# Editing a nanobody against an alanine--tRNA ligase

A phenylalanine on a strand, between two glycine-rich stretches of sequence, was the most distinctive residue of the site. The target was alanine--tRNA ligase from Candidatus Bathyarchaeota, possibly a single domain of it, and the binder was a 114-residue nanobody. All structures and binding effects here were computed and would need testing in the laboratory.

Target sequence: MIQTANEAIKQNESTVTIFFGSNKKIANIVVMAGNTAVKKGVNAVEIVKKVAPIIGGGGGGKINFAQGGGPKPQNLQEAIRKAKELIKIQLEK

Starting nanobody: QVQLVESGGGLVQAEGSLRLSCLVSGDAFGYAELGWYRQAPGKQREFVARIFVIGYTDYADSVRGRFTISKDNSKKTLYLQMGSLQPEDTAVYYCRLHLYGTYWGQGTQVTVSS

Predicted structure:
């Protein structure tokens, strides 16, 4: 069974969405950036590569879309918090 | 502990159609990137199509418009619907699951005759 949720960060007509989910054994995180957010400096693959190790794994993708996962679902909320922090930094330049 | 088993390959005439299936065991199906790759004799394995957890799909240019990737989460099965097949599509087709590690199936042969 897939358990997923999402949170959107909107700032000055820029949208970045984090999708995430977990079960007892694994977690994943997906970062998706709208075109305006990318123009302002958001880089989804950079964010995923920095936060996926928090859940014990790795990830990859493109500047506007990236996915990661790992075997430490207990750390998912920490990874999400860090991703939000990084997105806000990137949106502020 | 992830196993992938492809099926649905075979011999088909040019311009024909074929649907490949990949049954995935284990807990990662709903959390992973899933995809199809292919390898013709003497060539490197090449990307064909992939589907991300949130449903976005990506295709190699050579198959865009002719192939459709999809999945059925309840059956833990990945599909590749192949249409307008040409002899250059002849290859062993492999199912791939990627999350933080990569898993491959054993492959299924697709042969397109002219």
């Amino acid at each position: 069974m897939i358990q997923t949720a999402n949170e959107a960060i909107k700032q000055n007509e820029s949208t970045v969405t984090i999708f995430f989910g977990s079960n007892k054994k694994i977690a994943n995180i997906v970062v998706m950036a709208g075109n305006t957010a990318v123009k302002k400096g958001v880089n989804a693959v950079e964010i995923v590569k920095k936060v996926a190790p928090i859940i014990g794994g790795g990830g990859g993708g493109k500047i506007n879309f990236a996915q990661g996962g790992g075997p430490k679902p207990q750390n998912l909320q920490e990874a999400i918090r860090k991703a939000k922090e990084l997105i806000k930094i990137q949106l502020e330049k | 502990q992830v196993q992938l088993v492809e099926s649905g390959g075979g011999l088909v005439q040019a311009e024909g159609s074929l649907r490949l299936s990949c049954l995935v065991s284990g807990d990662a199906f709903g959390y992973a990137e899933l995809g199809w790759y292919r390898q013709a004799p003497g060539k490197q394995r090449e990307f064909v199509a992939r589907i991300f957890v949130i449903g976005y799909t990506d295709y190699a240019d050579s198959v865009r418009g002719r192939f459709t990737i999809s999945k059925d989460n309840s059956k833990k099965t990945l599909y590749l619907q192949m249409g307008s097949l040409q002899p250059e599509d002849t290859a062993v087709y492999y199912c791939r699951l990627h999350l933080y590690g990569t898993y491959w199936g054993q492959g299924t042969q697709v042969t397109v005759s002219s």

Residues are numbered sequentially along each chain, not by an antibody scheme. Every edit was made in the binder, and each design was built on and compared with the best so far, the incumbent.

Design 1 carried A32L+Y100F. In CDR1, A32 grazed target Q67, while Y100 in CDR3 lay against target G57, G69, G70 and P71. Predicted binding was much weaker, and the starting design remained the incumbent. No reliable pose emerged, so crowding by the leucine could not be separated from loss of the tyrosine hydroxyl.

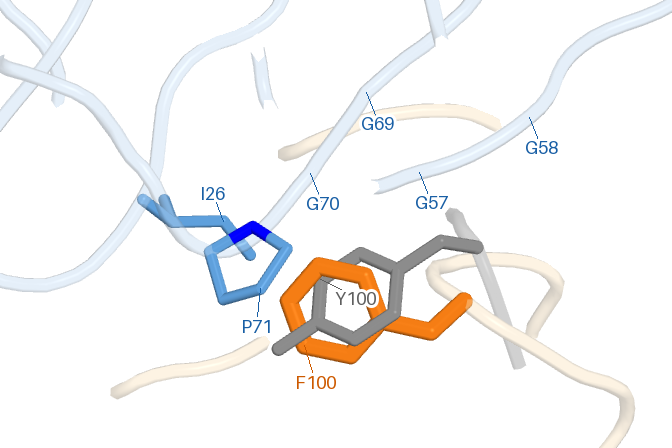
Y100F near target G57, G69, G70 and P71, with the old side chain gray, the new one orange and target residues blue. Each close-up shows one of several predicted models, with close polar atoms joined by dashes; the text follows the consensus of the predictions, so the two can differ.

Design 2 made two CDR2 edits, V53S+D58Y. V53 had only brushed target N28 and Q67, as had D58 with target K62. This pair outperformed the incumbent in silico and was carried forward. S53 hydrogen-bonded to both target amides, binder I54 gained target V30, and Y58 made no lasting contact. A small hydroxyl between polar side chains was the likelier source of the gain, though it was not tested alone.

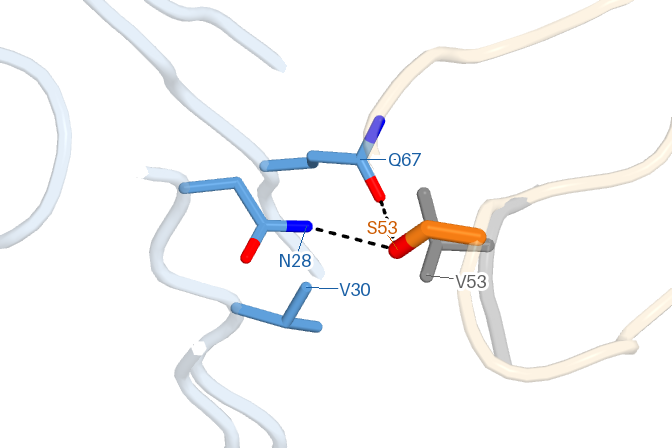
V53S beside target N28, V30 and Q67.

Design 3 combined A28W+A32L+F52W. The two CDR1 alanines had skimmed target I26 and Q67, respectively, and F52 in CDR2 rested on target F65. The design was far inferior by the score and was dropped. It had no dependable pose. Sharing A32L with design 1 cast suspicion on that leucine, although any of the enlargements might have been hard to fit.

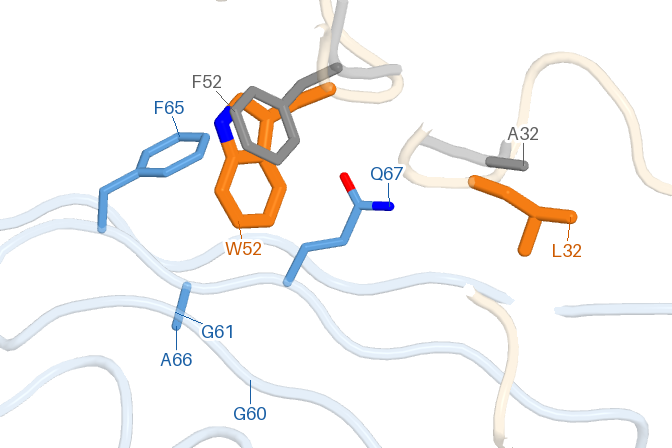
F52W and A32L with target G60, G61, F65 and Q67.

Design 4 introduced Y31W+Y100W. In CDR1, Y31 packed against target I2, G21, S22, N23, I26 and N28 and hydrogen-bonded to the S22 backbone. Y100 covered target G57, G69, G70 and P71. Predicted binding fell sharply, and the incumbent stood. W31 lacked the I2 contact and the S22 bond, and binder D27 lost a backbone bond to target N23. W100 added target I26, but the larger rings probably fitted less well overall.

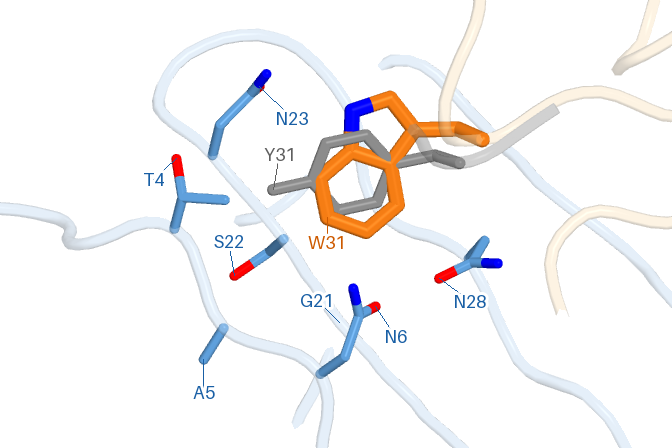
Y31W among target G21, S22, N23 and N28.

Design 5 tested Y31G+Y56F+Y100L. Y31 occupied the patch around target S22 and I26, Y56 in CDR2 touched target M32, and Y100 lay by target P71. It underperformed badly in silico and was discarded. The binder could not be placed with confidence, plausibly because two broadly packed rings were removed at once.

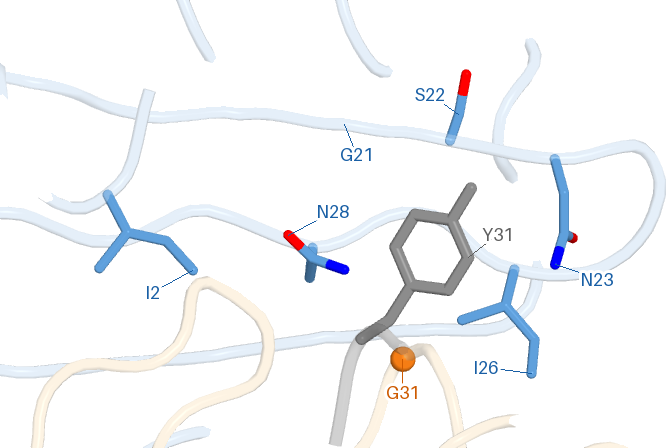
Y31G with target I2, G21, S22, N23, I26 and N28.

Design 6 paired F52W+G101R. F52 sat on target F65, whereas G101 in CDR3 had no stable partner. Predicted binding was stronger, and both edits were kept. W52 spanned target F65 and Q67, and the backbone of binder Y31 gained a hydrogen bond to Q67. As R101 formed no persistent contact, the broader indole was the more plausible contributor. The result also suggested that F52W alone had not sunk design 3.

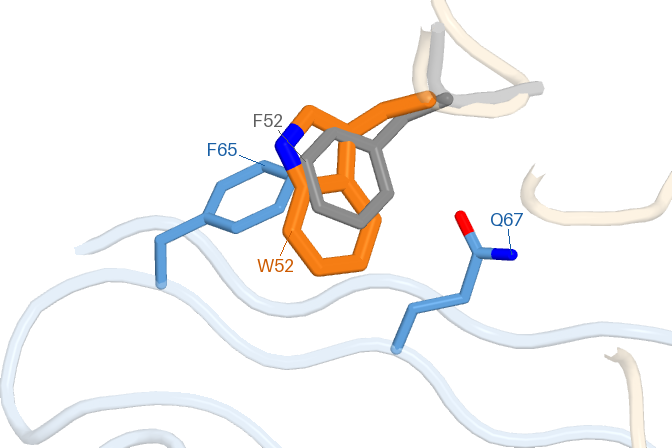
F52W next to target F65 and Q67.

Design 7 carried G30L+Y100K. G30 in CDR1 made no regular contact, and Y100 lay over target G57, G69, G70 and P71. Predicted binding was greatly reduced, so neither edit survived. No trustworthy pose was found. Glycines leave backbone exposed, which a flat ring may cover better than a flexible, charged lysine, but G30L could also have contributed.

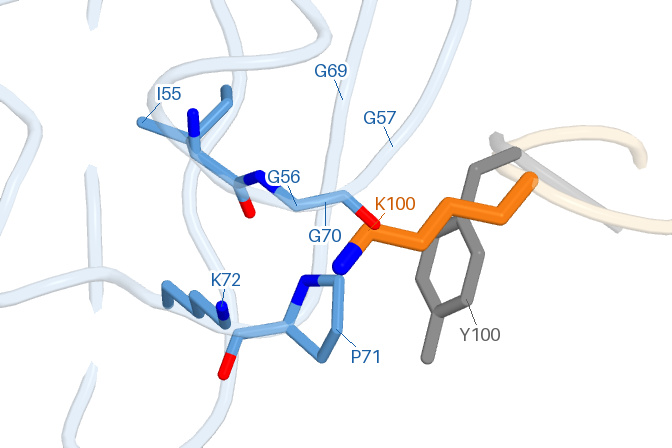
Y100K overlaid on the incumbent's pose, near target G57, G69, G70 and P71.

Design 8 made the CDR1 edits D27N+G30A. D27 had a salt bridge to target K25 and a backbone bond to target N23, while G30 had no steady partner. Predicted binding was essentially unchanged, and the incumbent stayed. N27 kept the backbone bond and packed against K25, and A30 just reached target N6. The charge pair therefore seemed dispensable, as solvent-exposed ones often are.

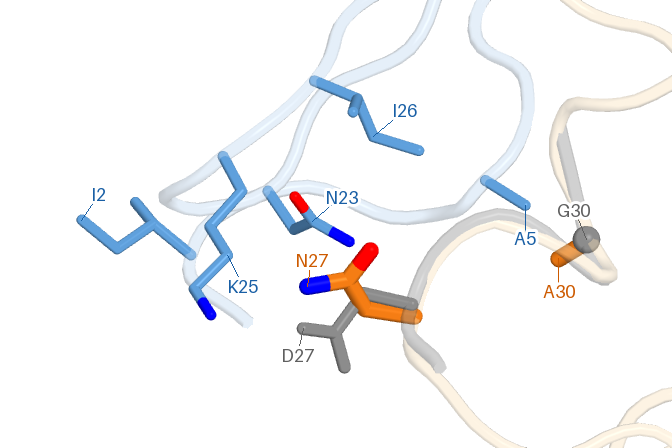
D27N and G30A near target I2, N23, K25 and I26.

Design 9 combined Y31V+L99G. Y31 packed from target G21 to N28, and L99 in CDR3 contacted target I26 and G69. By the score it was far inferior, and it was set aside. Its pose was uncertain. Both edits withdrew side-chain surface from target I26, which may have left too little packing there.

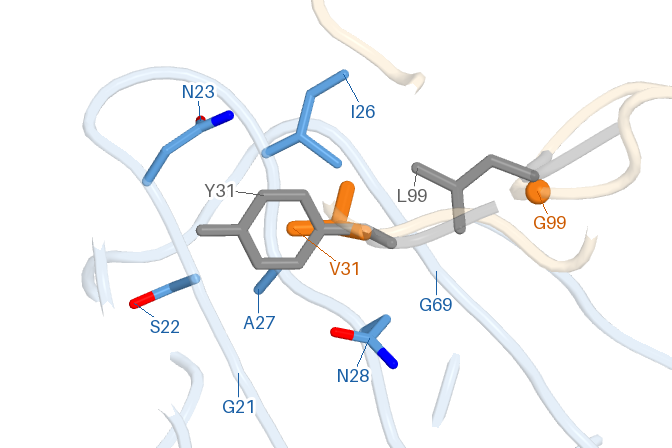
Y31V and L99G around target S22, I26, N28 and G69.

Design 10 introduced Y31L+Y58D. Y31 lay against target G21, S22, N23, I26 and N28, with a hydrogen bond to the S22 backbone, and Y58 had no consistent contact. The design was superior by the score and became the incumbent. L31 gave up N23 and the S22 bond but reached target I2 and kept its backbone bonds to target N28 and Q67. The restored D58 lightly touched target K62. Leucine's fit near two isoleucines, the returning negative charge, or both could have helped.

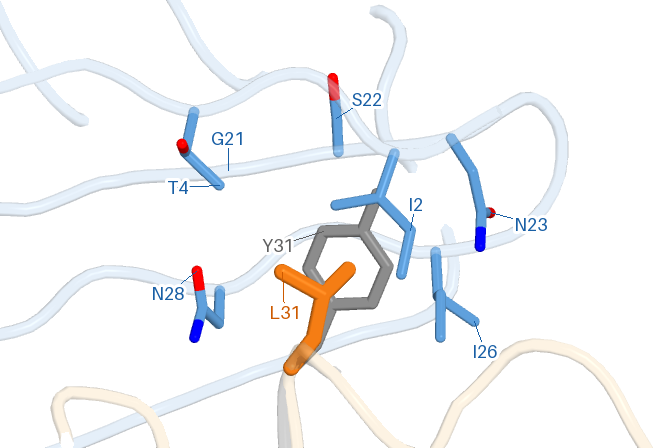
Y31L among target I2, G21, S22, I26 and N28.

Design 11 tested I54L+L99M. In CDR2, I54 packed against target F19, V30 and F65, while L99 met target I26 and G69. Much weaker binding was predicted, and the edits were rejected. M99 kept the same partners, but L54 lost F65. Isoleucine branches closer to the backbone than leucine, and that shape may matter on this hydrophobic patch. Methionine's flexibility might also have carried a cost.

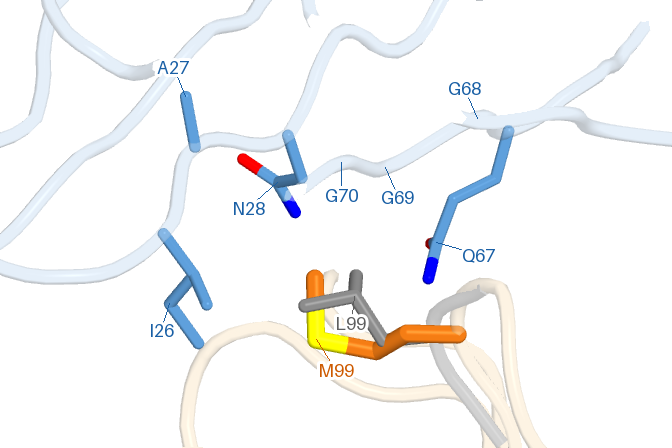
L99M near target I26, N28, Q67 and G69.

Design 12 carried L31F+W52F. L31 touched target I2, G21, S22, I26 and N28, and W52 covered target F65 and Q67. It underperformed the incumbent in silico and was not kept. F52 retained both partners, while F31 traded I2 for target N23 and binder D27 lost its backbone bond to N23. A ring at 31 may have displaced CDR1, though the smaller ring at 52 could share the blame.

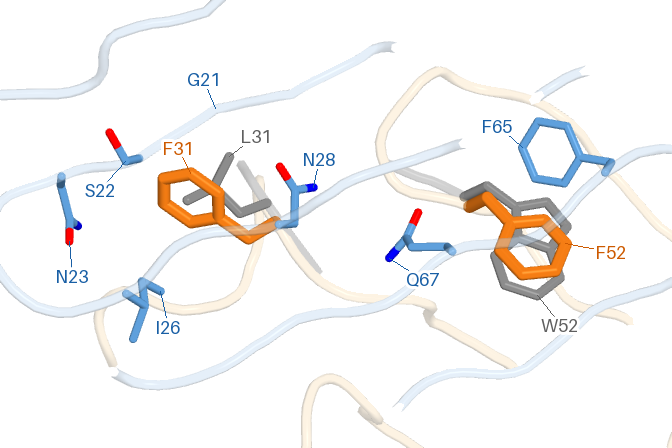
L31F and W52F with target S22, N23, I26, N28, F65 and Q67.

Design 13 combined G30I+Y56I+L99I. G30 was at the edge of target I2, Y56 lay on target M32 and F65, and L99 on target I26 and G69. Predicted binding improved, and all three edits were adopted. I30 now packed against I2, I56 kept only F65, and I99 held the same partners, while binder Y100 lost G69. The added hydrophobic contact at 30 was a reasonable but unproven explanation.

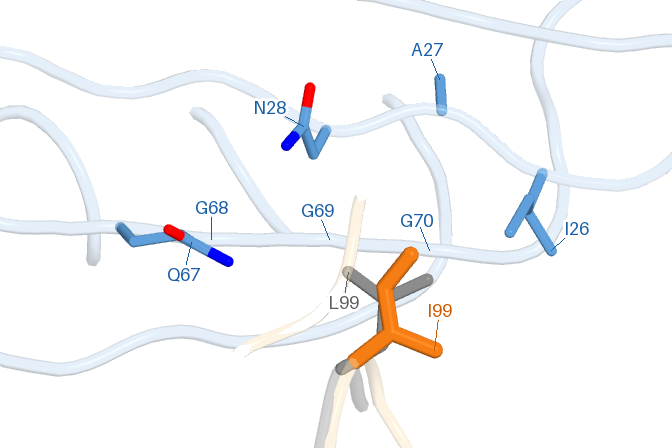
L99I beside target I26, N28, Q67 and G69.

Design 14 introduced L31Y+S53Y. L31 filled the patch by target I2 and I26, and S53 hydrogen-bonded to target N28 and Q67. A large drop in predicted binding left the incumbent in place. Y31 regained its bond to the target S22 backbone. Y53 packed on target N28 and V30 but kept only its backbone bond to Q67, suggesting that bulk was a poor substitute for serine's hydrogen bonds.

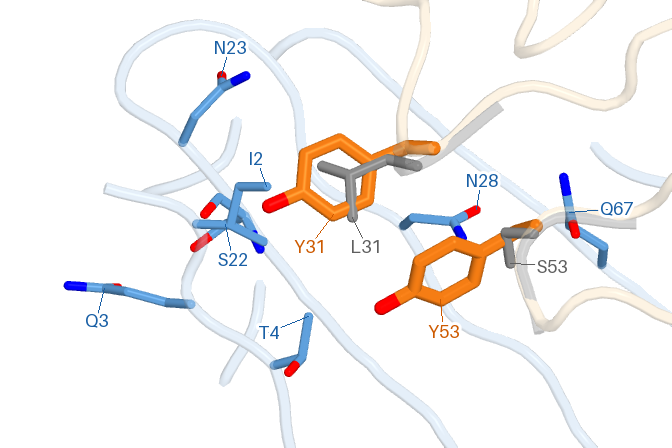
L31Y and S53Y near target I2, S22, N23, N28 and Q67.

Design 15 paired W52I+S53Q. W52 rested on target F65 and Q67, and S53 bridged target N28 and Q67. The result was far inferior by the score and went no further. I52 touched only F65, and Q53 bonded only to N28. Binder L31 also lost its bond to Q67, and binder I54 lost target V30 and F65. The longer glutamine and the missing ring probably unsettled neighbouring contacts.

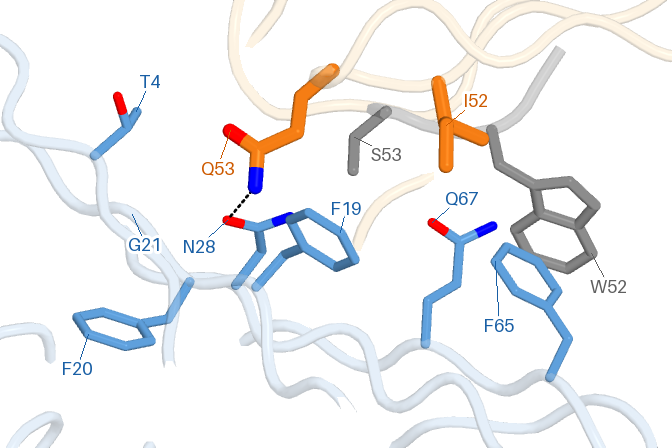
S53Q and W52I with target F19, N28, F65 and Q67.

Design 16 edited the same positions with W52H+S53Y, replacing the indole on target F65 and Q67 and the serine bonded to target N28 and Q67. Predicted binding was much reduced, and the incumbent held. H52 contacted only F65. Y53 packed against target F19, N28 and V30 and bonded to the target F20 backbone. These contacts apparently could not offset the release of Q67 by binder positions 31, 52 and 53.

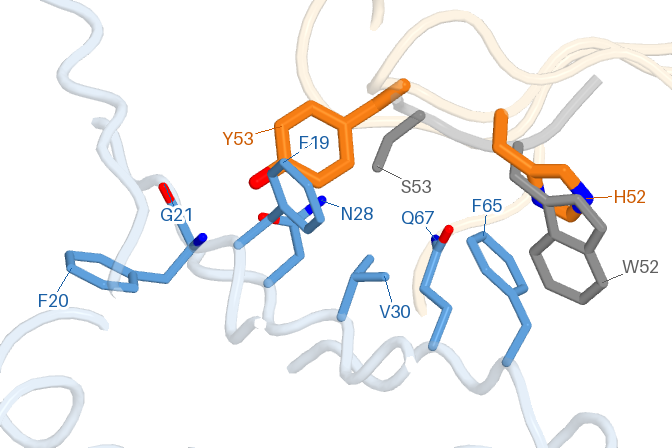
S53Y and W52H around target F19, F20, N28, V30, F65 and Q67.

Design 17 tested L31I+D58W. L31 touched target I2, G21, S22, I26 and N28, and D58 by then formed a salt bridge with target K62. In silico it underperformed by a wide margin and was dropped. I31 exchanged target S22 for A27, while binder I30 lost I2 and binder I99 lost I26. W58 packed on target G61 and K62 without the charge pair. Either the altered branching or the lost charge could have been responsible.

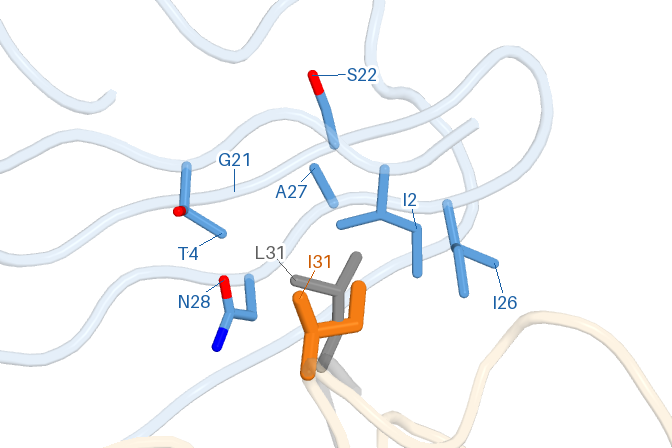
L31I among target I2, G21, S22, I26, A27 and N28.

Design 18 carried E33S+I99L. In CDR1, E33 made marginal contact with target Q67, and I99 packed against target I26 and G69. Predicted binding stayed about level, so the incumbent was retained. Both new residues kept the old partners, and binder Y100 regained G69. Position 99 seemed to accept either isomer, hinting that design 13 owed its gain to its other edits.

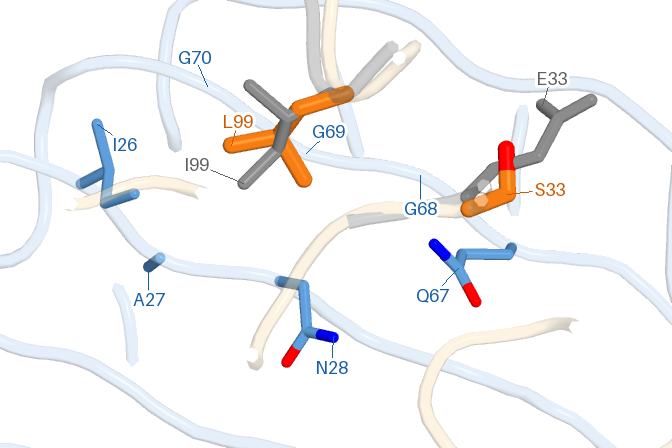
I99L and E33S near target I26, Q67 and G69.

Design 19 combined S53A+I54Y. S53 bonded to target N28 and Q67, and I54 sat against target F19, V30 and F65. Predicted binding was far weaker, and the edits were discarded. A53 kept only its backbone bond, and binder L31 lost its bond to Q67. Y54 reached target T4 and hydrogen-bonded to target F20, G21 and N28, but left F65. Its many new contacts presumably did not make up for those lost.

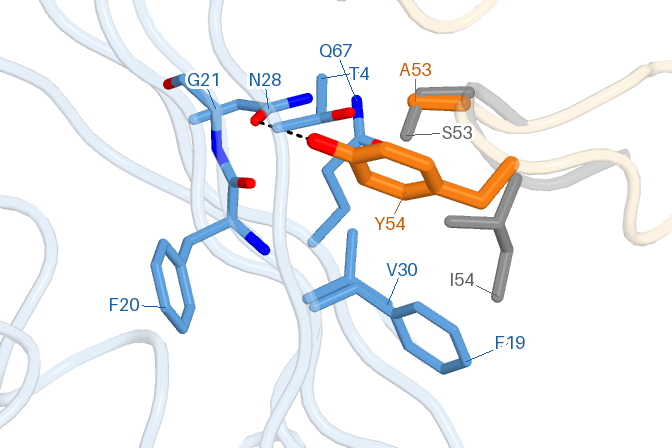
I54Y and S53A with target T4, F19, F20, G21, N28, V30 and Q67.

The best overall was design 13, which differed from the start by G30I+Y31L+F52W+V53S+Y56I+L99I+G101R. It was far superior to the start by the score, with a confidently predicted interface.

Final nanobody: QVQLVESGGGLVQAEGSLRLSCLVSGDAFILAELGWYRQAPGKQREFVARIWSIGITDYADSVRGRFTISKDNSKKTLYLQMGSLQPEDTAVYYCRLHIYRTYWGQGTQVTVSS

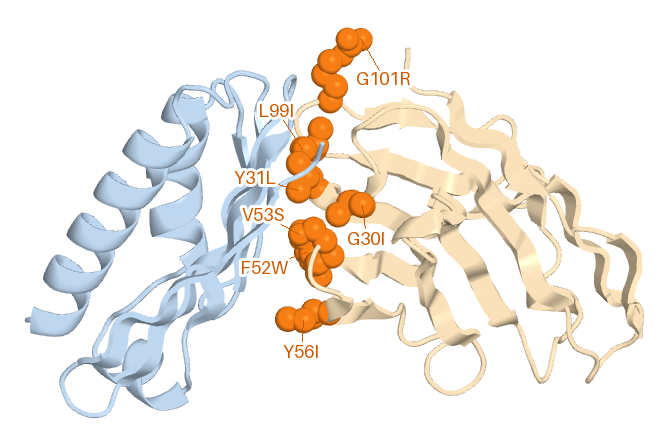
The final complex, with the target pale blue, the binder pale orange and side chains that differ from the start as orange spheres.

Although no edit was tested alone, the predictions favored a polar centre flanked by closely fitted hydrophobic side chains. At the centre, target N28 and Q67 were best served by a small hydroxyl at binder position 53 and backbone bonds from position 31. Around target F65, they favored tryptophan at 52 and isoleucines at 54 and 56. Target I2 and I26 suited isoleucine at 30, leucine at 31 and either of these at 99. Tyrosine at 100 covered target G70 and P71, and aspartate at 58 complemented target K62, while the charges at 27 and 33 appeared optional.

The predictions disfavored designs with leucine at 32, replacements for Y100, S53 or I54, smaller residues at 52, or tryptophan, glycine or early branching at 31. Extra bulk and additional contacts were not favored when they cost the hydrogen bonds to target Q67 or the packing on target F65.